# Nanobody mutations against a Streptomyces anti-sigma factor antagonist

The nanobody covered a largely helical surface of a Streptomyces anti-sigma factor antagonist, where leucines and valines lay among arginines, small polar residues and neighboring loops. All structures and effects on binding were computed rather than measured.

Target sequence: MTADEELDTSRPAPSVLAPAGELDMDSIGPLTAEIETALARHNSVVLDASNISFGDSMFLRLVLSTHNQGDLRIAAPSPAVTRLFRVVGADTVLRIYPTLNDALAA

Starting nanobody: EVQLVESGGGLVQPGGSLRLSCAASGFTGSFNVMSWVRQAPGKGLEWIGRIFLDILFFYNPSLKSLVTISRDNSKNTLYLQMNSLRAEDTATYYCARYDSIFYGGSLTTKEYWGQGTTVTVSS

The predicted pose of the binder on its target:
Amino acid sequence: MTADEELDTSRPAPSVLAPAGELDMDSIGPLTAEIETALARHNSVVLDASNISFGDSMFLRLVLSTHNQGDLRIAAPSPAVTRLFRVVGADTVLRIYPTLNDALAA
Amino acid sequence: EVQLVESGGGLVQPGGSLRLSCAASGFTGSFNVMSWVRQAPGKGLEWIGRIFLDILFFYNPSLKSLVTISRDNSKNTLYLQMNSLRAEDTATYYCARYDSIFYGGSLTTKEYWGQGTTVTVSS
């Protein structure tokens, strides 16, 4: 990936959130607050899911409610997170991209 | 012991309404999809709809105008509201639950079914 593909200076950069590790009851609160801030500023957020190792129903509720509130794009979910989305059918409603650059270009 | 128990079936006149319930007990998983399925006499299974939490809903397009699925998470109970019932809606109605479980970094799905509740719509 080239530097030109990492930043397009002709457009405002969206808010990008890149949580890492396990997203559970103890860790979901800060992410929720960051998402609310991003939606308030831009009505959009890009969630880089490449470093999410686990998500429970709180994570799924958060991403689904965010989708209903504004422009949510999900980038680079791990195979486990991808399977979770498919099992619950979230993949049919969420905007999911294989890479962060794909999500930023959307 | 895990259990799904459907209730609320019975005899109803055409044009009537029924609300079916599916009580879930003994489940510990949080990643679950619940669904309603029916089987008319002499026919195969017909999917009605499914729900994740109280947020994500999918319906069989041919039944969408007749049914509403809802869930009371505090009671672990799934509901099927049926309106404007017709003779062809006569069937045994089943509740199903699909739990996804993380184990050793792997995701597996377990399937559970209730015993069914019978709805008869007599013309």
């Amino acid at each position: 990936m080239t530097a030109d593909e990492e930043l397009d200076t002709s457009r405002p950069a969206p808010s990008v959130l890149a949580p890492a590790g396990e997203l559970d009851m103890d860790s979901i609160g800060p992410l929720t607050a960051e998402i609310e801030t991003a939606l308030a500023r831009h009505n959009s957020v890009v969630l880089d899911a490449s470093n999410i190792s686990f998500g429970d129903s709180m994570f799924l509720r958060l991403v689904l409610s965010t989708h209903n509130q504004g422009d949510l794009r999900i980038a680079a979910p791990s195979p486990a997170v991808t399977r979770l989305f498919r099992v619950v059918g979230a993949d049919t409603v969420l905007r999911i991209y294989p890479t962060l650059n794909d999500a930023l270009a959307a | 012991e895990v259990q799904l128990v459907e209730s609320g079936g019975g005899l109803v006149q055409p044009g009537g309404s029924l609300r079916l319930s599916c009580a879930a007990s003994g489940f510990t998983g949080s990643f679950n999809v619940m669904s309603w399925v029916r089987q008319a006499p002499g026919k195969g299974l017909e999917w009605i709809g499914r729900i994740f939490l109280d947020i994500l809903f999918f319906y069989n397009p041919s039944l969408k105008s007749l049914v509403t699925i809802s869930r009371d998470n505090s009671k672990n109970t799934l509901y099927l509201q049926m309106n404007s019932l017709r003779a062809e809606d006569t069937a045994t109605y089943y509740c199903a639950r699909y739990d996804s479980i993380f184990y050793g970094g792997s995701l597996t799905t377990k399937e559970y079914w209730g015993q069914g509740t019978t709805v008869t719509v007599s013309s």

Each mutant was compared with the baseline, the best-ranked design up to that point. All mutations were in the binder, whose binding loops are termed CDR1, CDR2 and CDR3.

## Serine in place of Asp54

This mutation was predicted to disfavor complex formation and was dropped. Asp54 in CDR2 had formed a salt bridge with target Arg61, which neutral serine cannot reproduce. That loss was a plausible cause, although the mutant could not be placed reliably on the target.

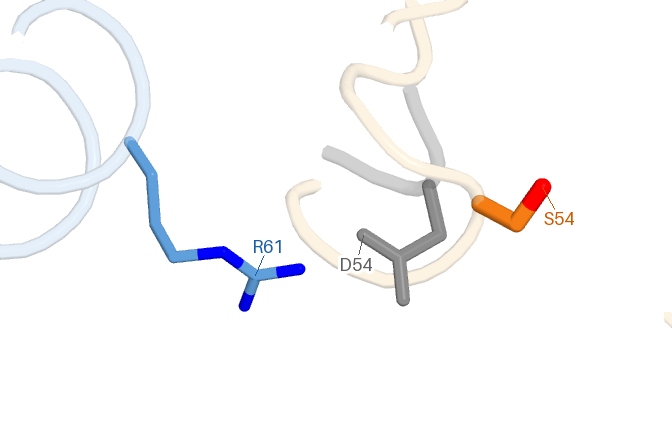
Binder Asp54 (old side chain, gray) and serine (new, orange) are shown with target Arg61 (blue). The close-ups each come from a single predicted structure, whose polar contacts are dashed; a bond that most other predictions lack is treated as absent in the text.

## Valine in place of Phe52 and histidine in place of Phe58

Against the baseline, predicted binding was weaker. In CDR2, Phe52 had rested against target Leu60, Leu64 and Val88, and Phe58 against target Gly89. The mutant gave no dependable bound structure, and the two effects could not be separated.

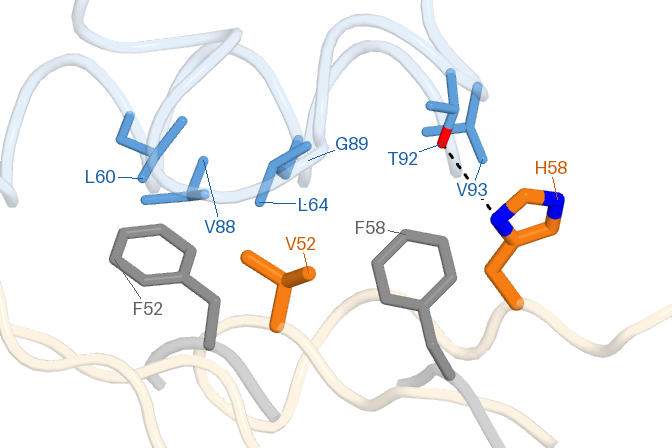
Binder mutations Val52 and His58 appear with target Leu60, Leu64, Val88 and Gly89.

## Leucines in place of Tyr98 and Ser100

Modelled binding after these CDR3 mutations was much stronger, and both entered the baseline. Leu100 packed against target Val87, which serine had only grazed, while Leu98 brushed it where tyrosine had made no lasting contact. Binder Leu107 gained a backbone hydrogen bond to target Arg83. Better burial of the hydrophobic valine may have helped, but neither leucine could be credited alone.

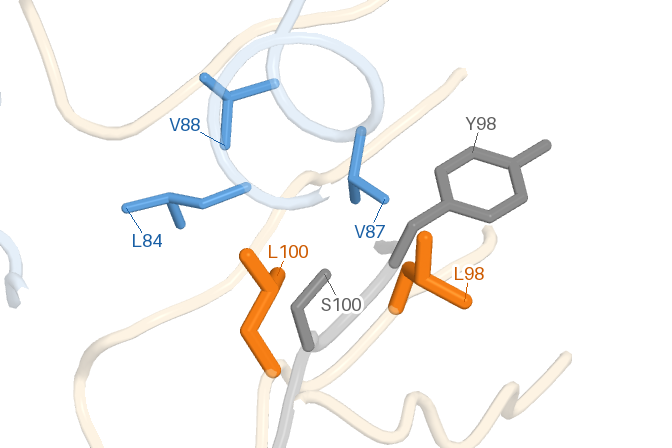
Binder mutations Leu98 and Leu100 appear with target Leu84, Val87 and Val88.

## Valine in place of Phe52

This mutation was judged a gain for predicted binding and was carried forward. Valine kept contact with target Val88 and exchanged target Leu60 for Leu64. Binder Leu53 now met target Leu60, and binder Ile55 formed a backbone hydrogen bond to target Asn68, although binder Phe31 lost several contacts. The smaller side chain probably let CDR2 settle differently. The result also cast suspicion on His58 in the earlier pair.

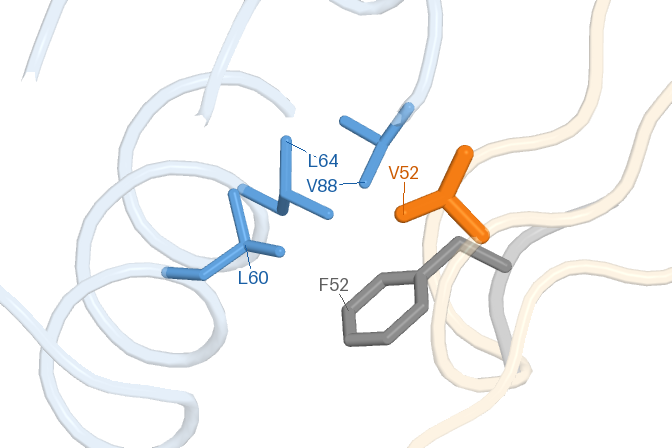
Binder mutation Val52 appears with target Leu60, Leu64 and Val88, with the old binder superimposed on the new pose.

## Asparagine in place of Phe31 and phenylalanine in place of Val52

This pair was expected to disfavor complex formation and was not kept. In CDR1, Phe31 had packed against target Ser57, whereas asparagine only skimmed target Ser57 and Arg61. Phe52 regained target Leu60, but hydrogen bonds from binder Arg50 and Ile55 disappeared, consistent with bulk at position 52 unsettling CDR2.

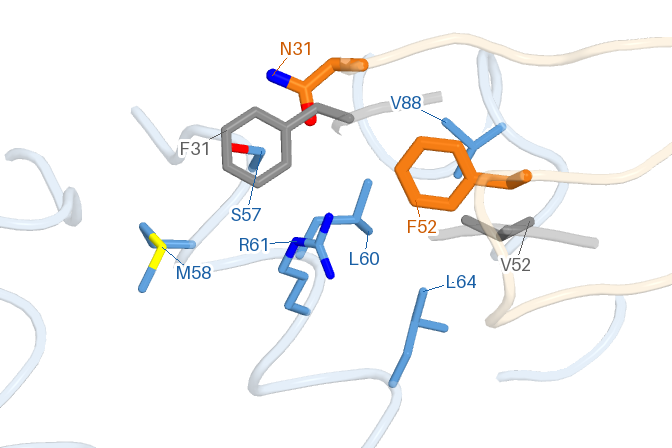
Binder mutations Asn31 and Phe52 appear with target Ser57, Leu60, Arg61, Leu64 and Val88.

## Glutamine in place of Arg50 and alanine in place of Thr109

Relative to the baseline, computed binding was far weaker. Gln50 in CDR2 preserved arginine's hydrogen bond to the backbone of target Val88, and Ala109 in CDR3, like threonine, scarcely reached target Val87. A charge and a hydroxyl were removed, but the contacts did not explain so large a loss.

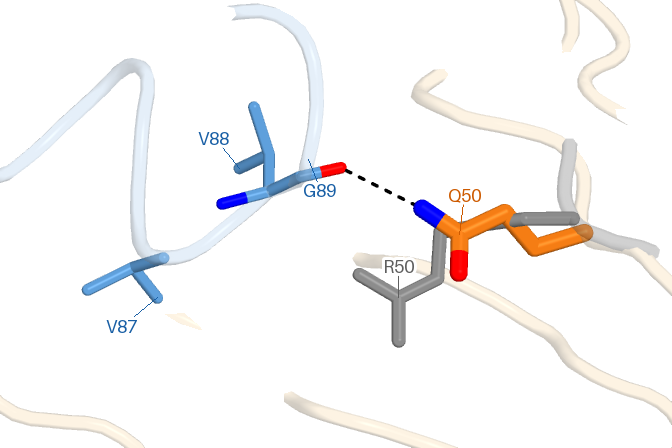
Binder mutation Gln50 appears with target Val87, Val88 and Gly89.

## Methionine in place of Thr109

Predicted binding after this mutation was far weaker. Methionine pressed against target Val87, which threonine had hardly touched, while binder Leu107 lost its contact with that valine. The long side chain may have displaced a better-fitting neighbor.

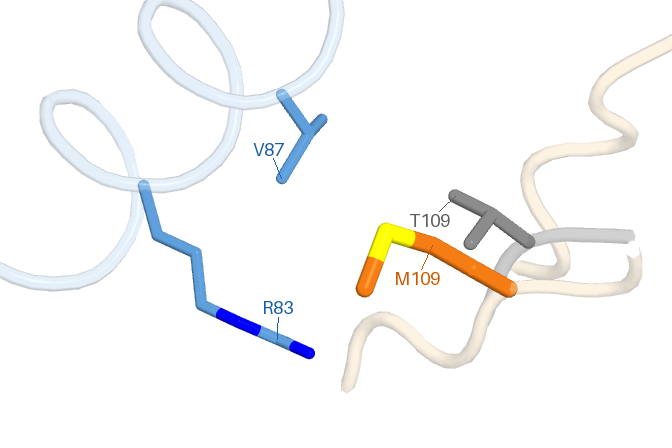
Binder mutation Met109 appears with target Arg83 and Val87.

## Phenylalanine in place of Leu53 and arginine in place of Ile55

This CDR2 pair was judged a large loss for predicted binding. Phe53 retained target Leu60 but lost target Arg61. Arg55 gave up isoleucine's packing against target Arg61 and Leu64 and its backbone hydrogen bond to target Asn68. It also brought a positive charge close to target Arg61. Repulsion and lost packing probably both contributed, though neither mutation was isolated.

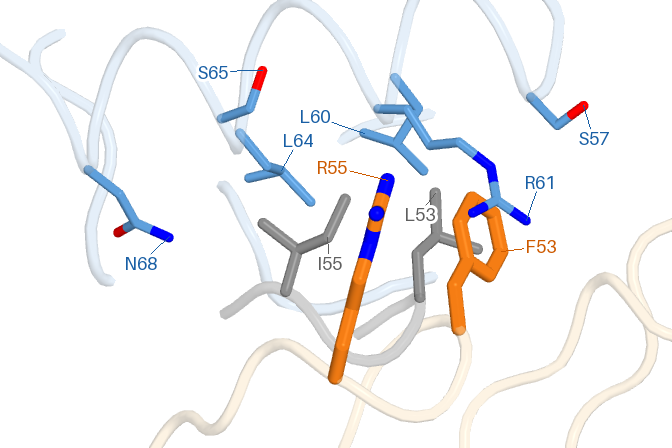
Binder mutations Phe53 and Arg55 appear with target Leu60, Arg61, Leu64 and Asn68.

## Isoleucine in place of Val33 and tyrosine in place of Leu56

These mutations were predicted to disfavor complex formation. Ile33 in CDR1 met target Val88 as valine had. Tyr56 in CDR2 kept target Leu64 but left target Val93, instead touching target Asn68 and hydrogen bonding to the backbone of target Ser65. Binder Val52 and Ile55 both lost target Leu64, suggesting that the new polar contact did not repay the disrupted hydrophobic packing.

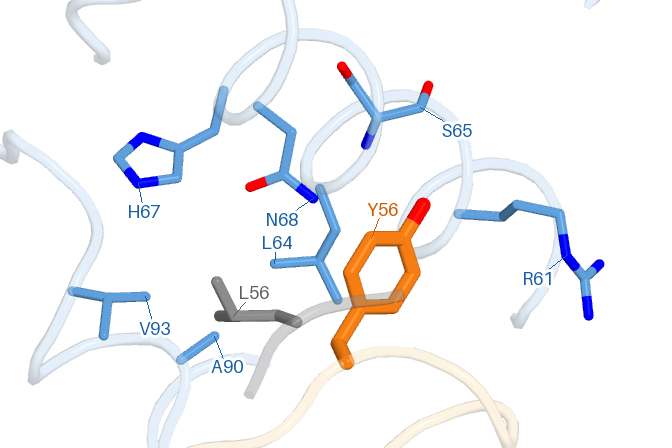
Binder mutation Tyr56 appears with target Leu64, Ser65, Asn68 and Val93.

## Phenylalanine in place of Leu98

Compared with the baseline, modelled binding was weaker. Leucine's glancing contact with target Val87 disappeared. Neither phenylalanine nor the original tyrosine engaged the target steadily, so an aromatic ring may have fitted this part of CDR3 poorly.

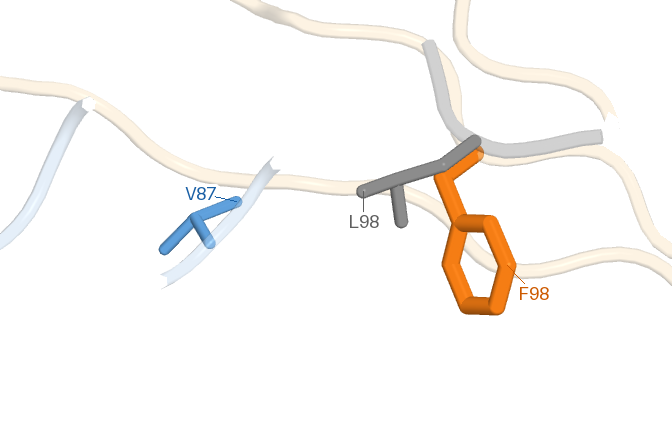
Binder mutation Phe98 appears with target Val87.

## Valine in place of Thr109

Computed binding after this mutation was weaker. Valine packed more fully against target Val87, but binder Leu100 lost target Val88, and binder Phe102 lost target Asp56 and Ser57. Because valine resembles threonine in shape, the hydroxyl may have helped to organize CDR3, which would also fit the alanine and methionine mutants.

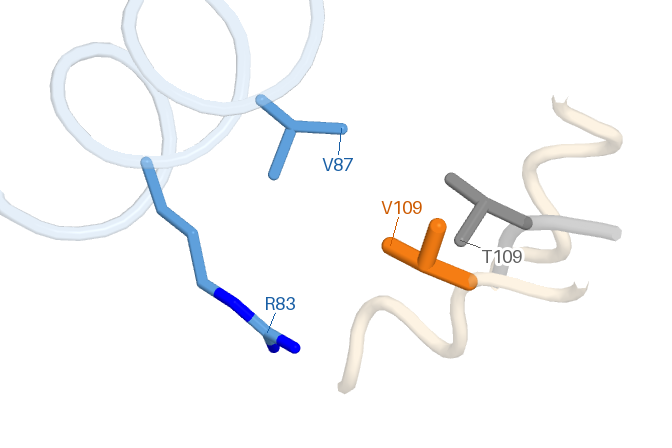
Binder mutation Val109 appears with target Arg83 and Val87.

## Phenylalanines in place of Leu100 and Leu107

This pair counted as a loss for predicted binding, so both leucines stayed. Phe100 added target Leu84 and Val87 to its contacts, and Phe107 reached target Phe54. However, packing against target Arg83 replaced the backbone hydrogen bond from Leu107. Broader contact apparently did not compensate for that bond or for accommodating the rigid rings.

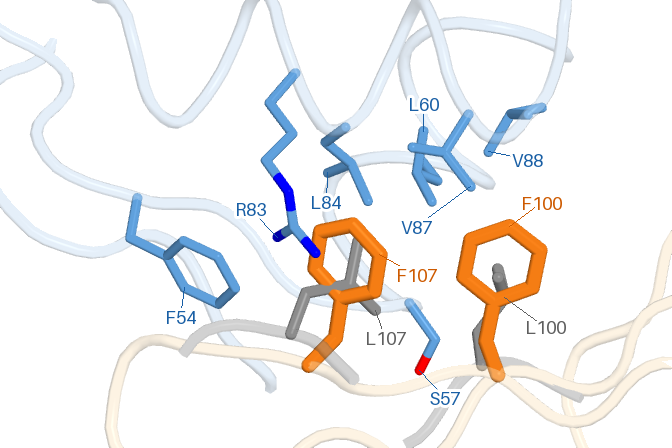
Binder mutations Phe100 and Phe107 appear with target Phe54, Arg83, Leu84, Val87 and Val88.

## Tryptophan in place of Gly105 and asparagine in place of Ser106

These CDR3 mutations were expected to leave complex formation essentially unaffected and were not adopted. Trp105 lay against target Glu22 and Phe54, whereas glycine had only brushed the latter. Asn106, like serine, grazed target Phe54. The added contact brought no evident net benefit.

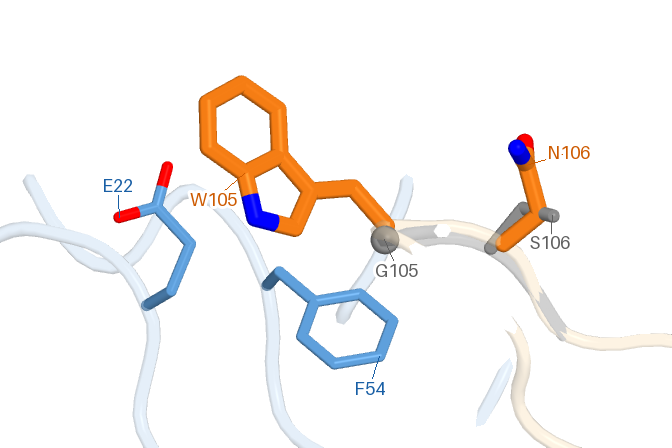
Binder mutations Trp105 and Asn106 appear with target Glu22 and Phe54.

## Asparagine in place of Phe31 and methionine in place of Gly105

Against the baseline, predicted binding was much stronger, and both mutations were kept. Asn31 retained packing against target Ser57 and added hydrogen bonds to target Ser57 and Arg61, while binder Ser30 also gained hydrogen bonds to that arginine. Met105 covered target Glu22 and Phe54, going well beyond glycine's faint contact.

Asn31 had formed no such bonds alongside binder Phe52, so its role probably depended on the surrounding residues. Neither mutation was tested alone.

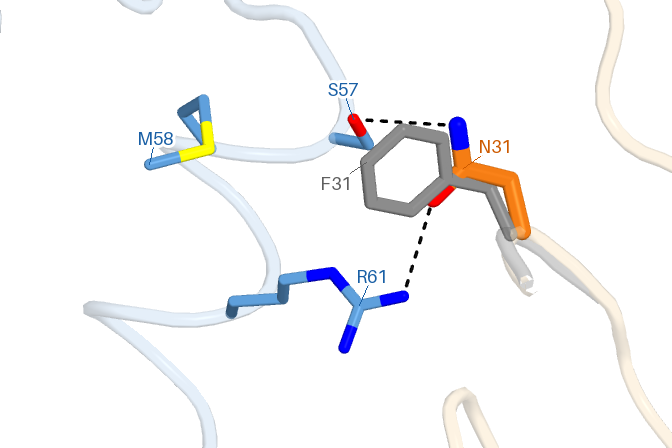
Binder mutation Asn31 appears with target Ser57, Met58 and Arg61.

## Arginine in place of Met105

Modelled binding after this mutation was about the same, and methionine stayed. Arginine preserved the packing against target Glu22 and Phe54 and added a salt bridge to the glutamate. The cost of stripping water from both charges may have offset their attraction.

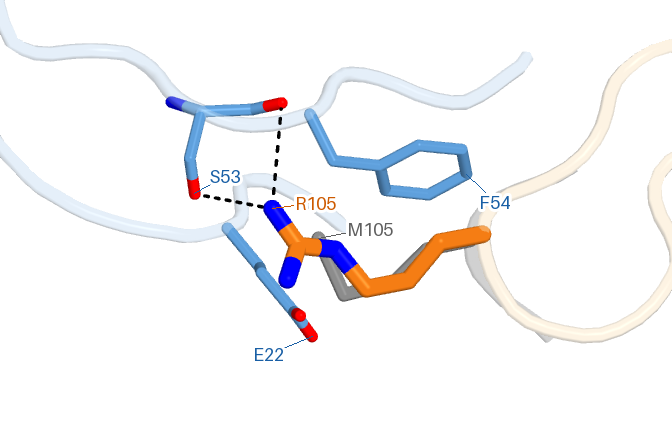
Binder mutation Arg105 appears with target Glu22, Ser53 and Phe54.

## Leucine in place of Phe58

This mutation was judged neutral for predicted binding and was not retained. Leucine touched target Gly89 and Val93 as phenylalanine had, although binder Leu107 lost target Val87. Hydrophobic character seemed to matter more here than an aromatic ring.

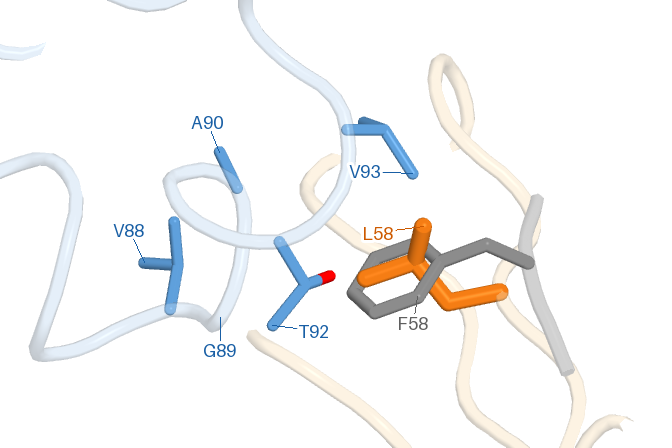
Binder mutation Leu58 appears with target Gly89, Ala90 and Val93.

## Threonine in place of Ser30

This mutation was predicted to have little effect on complex formation, and serine remained. Both residues hydrogen bonded to target Arg61 through backbone and side chain, suggesting that the extra methyl group mattered little.

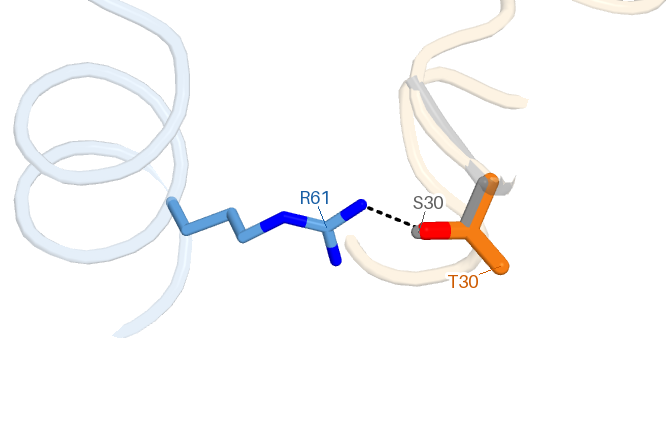
Binder mutation Thr30 appears with target Arg61.

## Asparagine in place of Gly104

Relative to the baseline, computed binding was roughly equivalent, and glycine was kept. Glycine had grazed target Phe54, while asparagine made no persistent contact, so this CDR3 position probably contributed little directly.

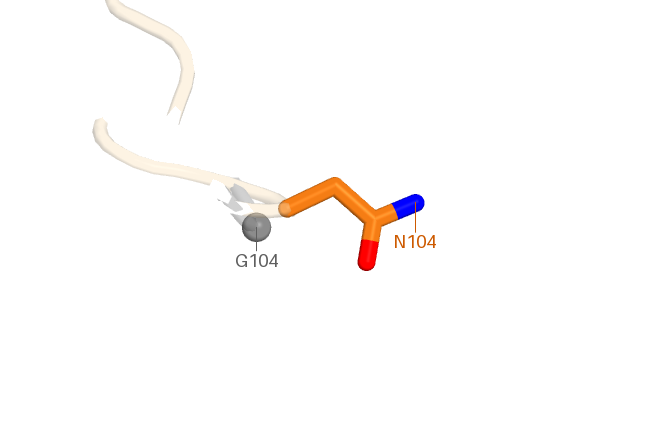
Binder mutation Asn104 is shown, with no target residue near enough to draw.

## The best-ranked design and the target's preferences

The best design carried Asn31, Val52, Leu98, Leu100 and Met105. It was predicted to bind far better than the starting nanobody, with a confidently modelled interface.

Final nanobody: EVQLVESGGGLVQPGGSLRLSCAASGFTGSNNVMSWVRQAPGKGLEWIGRIVLDILFFYNPSLKSLVTISRDNSKNTLYLQMNSLRAEDTATYYCARLDLIFYGMSLTTKEYWGQGTTVTVSS

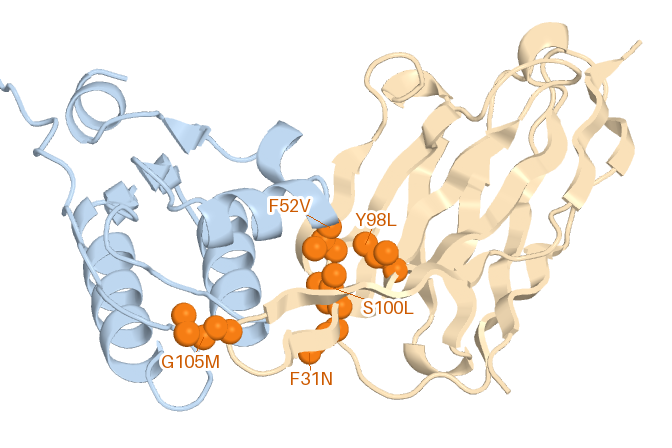
The whole complex shows the target in pale blue, the binder in pale orange and side chains differing from the start as orange spheres.

The predictions favored moderately sized aliphatic side chains over the target's hydrophobic helices. Binder Val33, Val52, Leu53, Ile55, Leu56, Leu100 and Leu107 covered target Leu60, Leu64, Leu84, Val87, Val88 and Val93. They were flanked by binder Phe102 and by phenylalanine or leucine at position 58, with hydrogen bonds from binder Arg50 and the backbones of Ile55 and Leu107.

Near target Ser57 and Arg61, the favored binder residues were polar: serine or threonine at 30, asparagine at 31 (together with Val52 and Met105), and aspartate at 54, although its initial salt bridge was not evident in the final model. Methionine and arginine served about equally at binder position 105, opposite target Glu22 and Phe54.

The predictions argued against aromatic rings at binder positions 52 and 98 and against replacing Thr109. Paired mutations also cautioned, less specifically, against rings at binder positions 53, 56, 100 and 107, loss of binder Arg50, and positive charge beside target Arg61.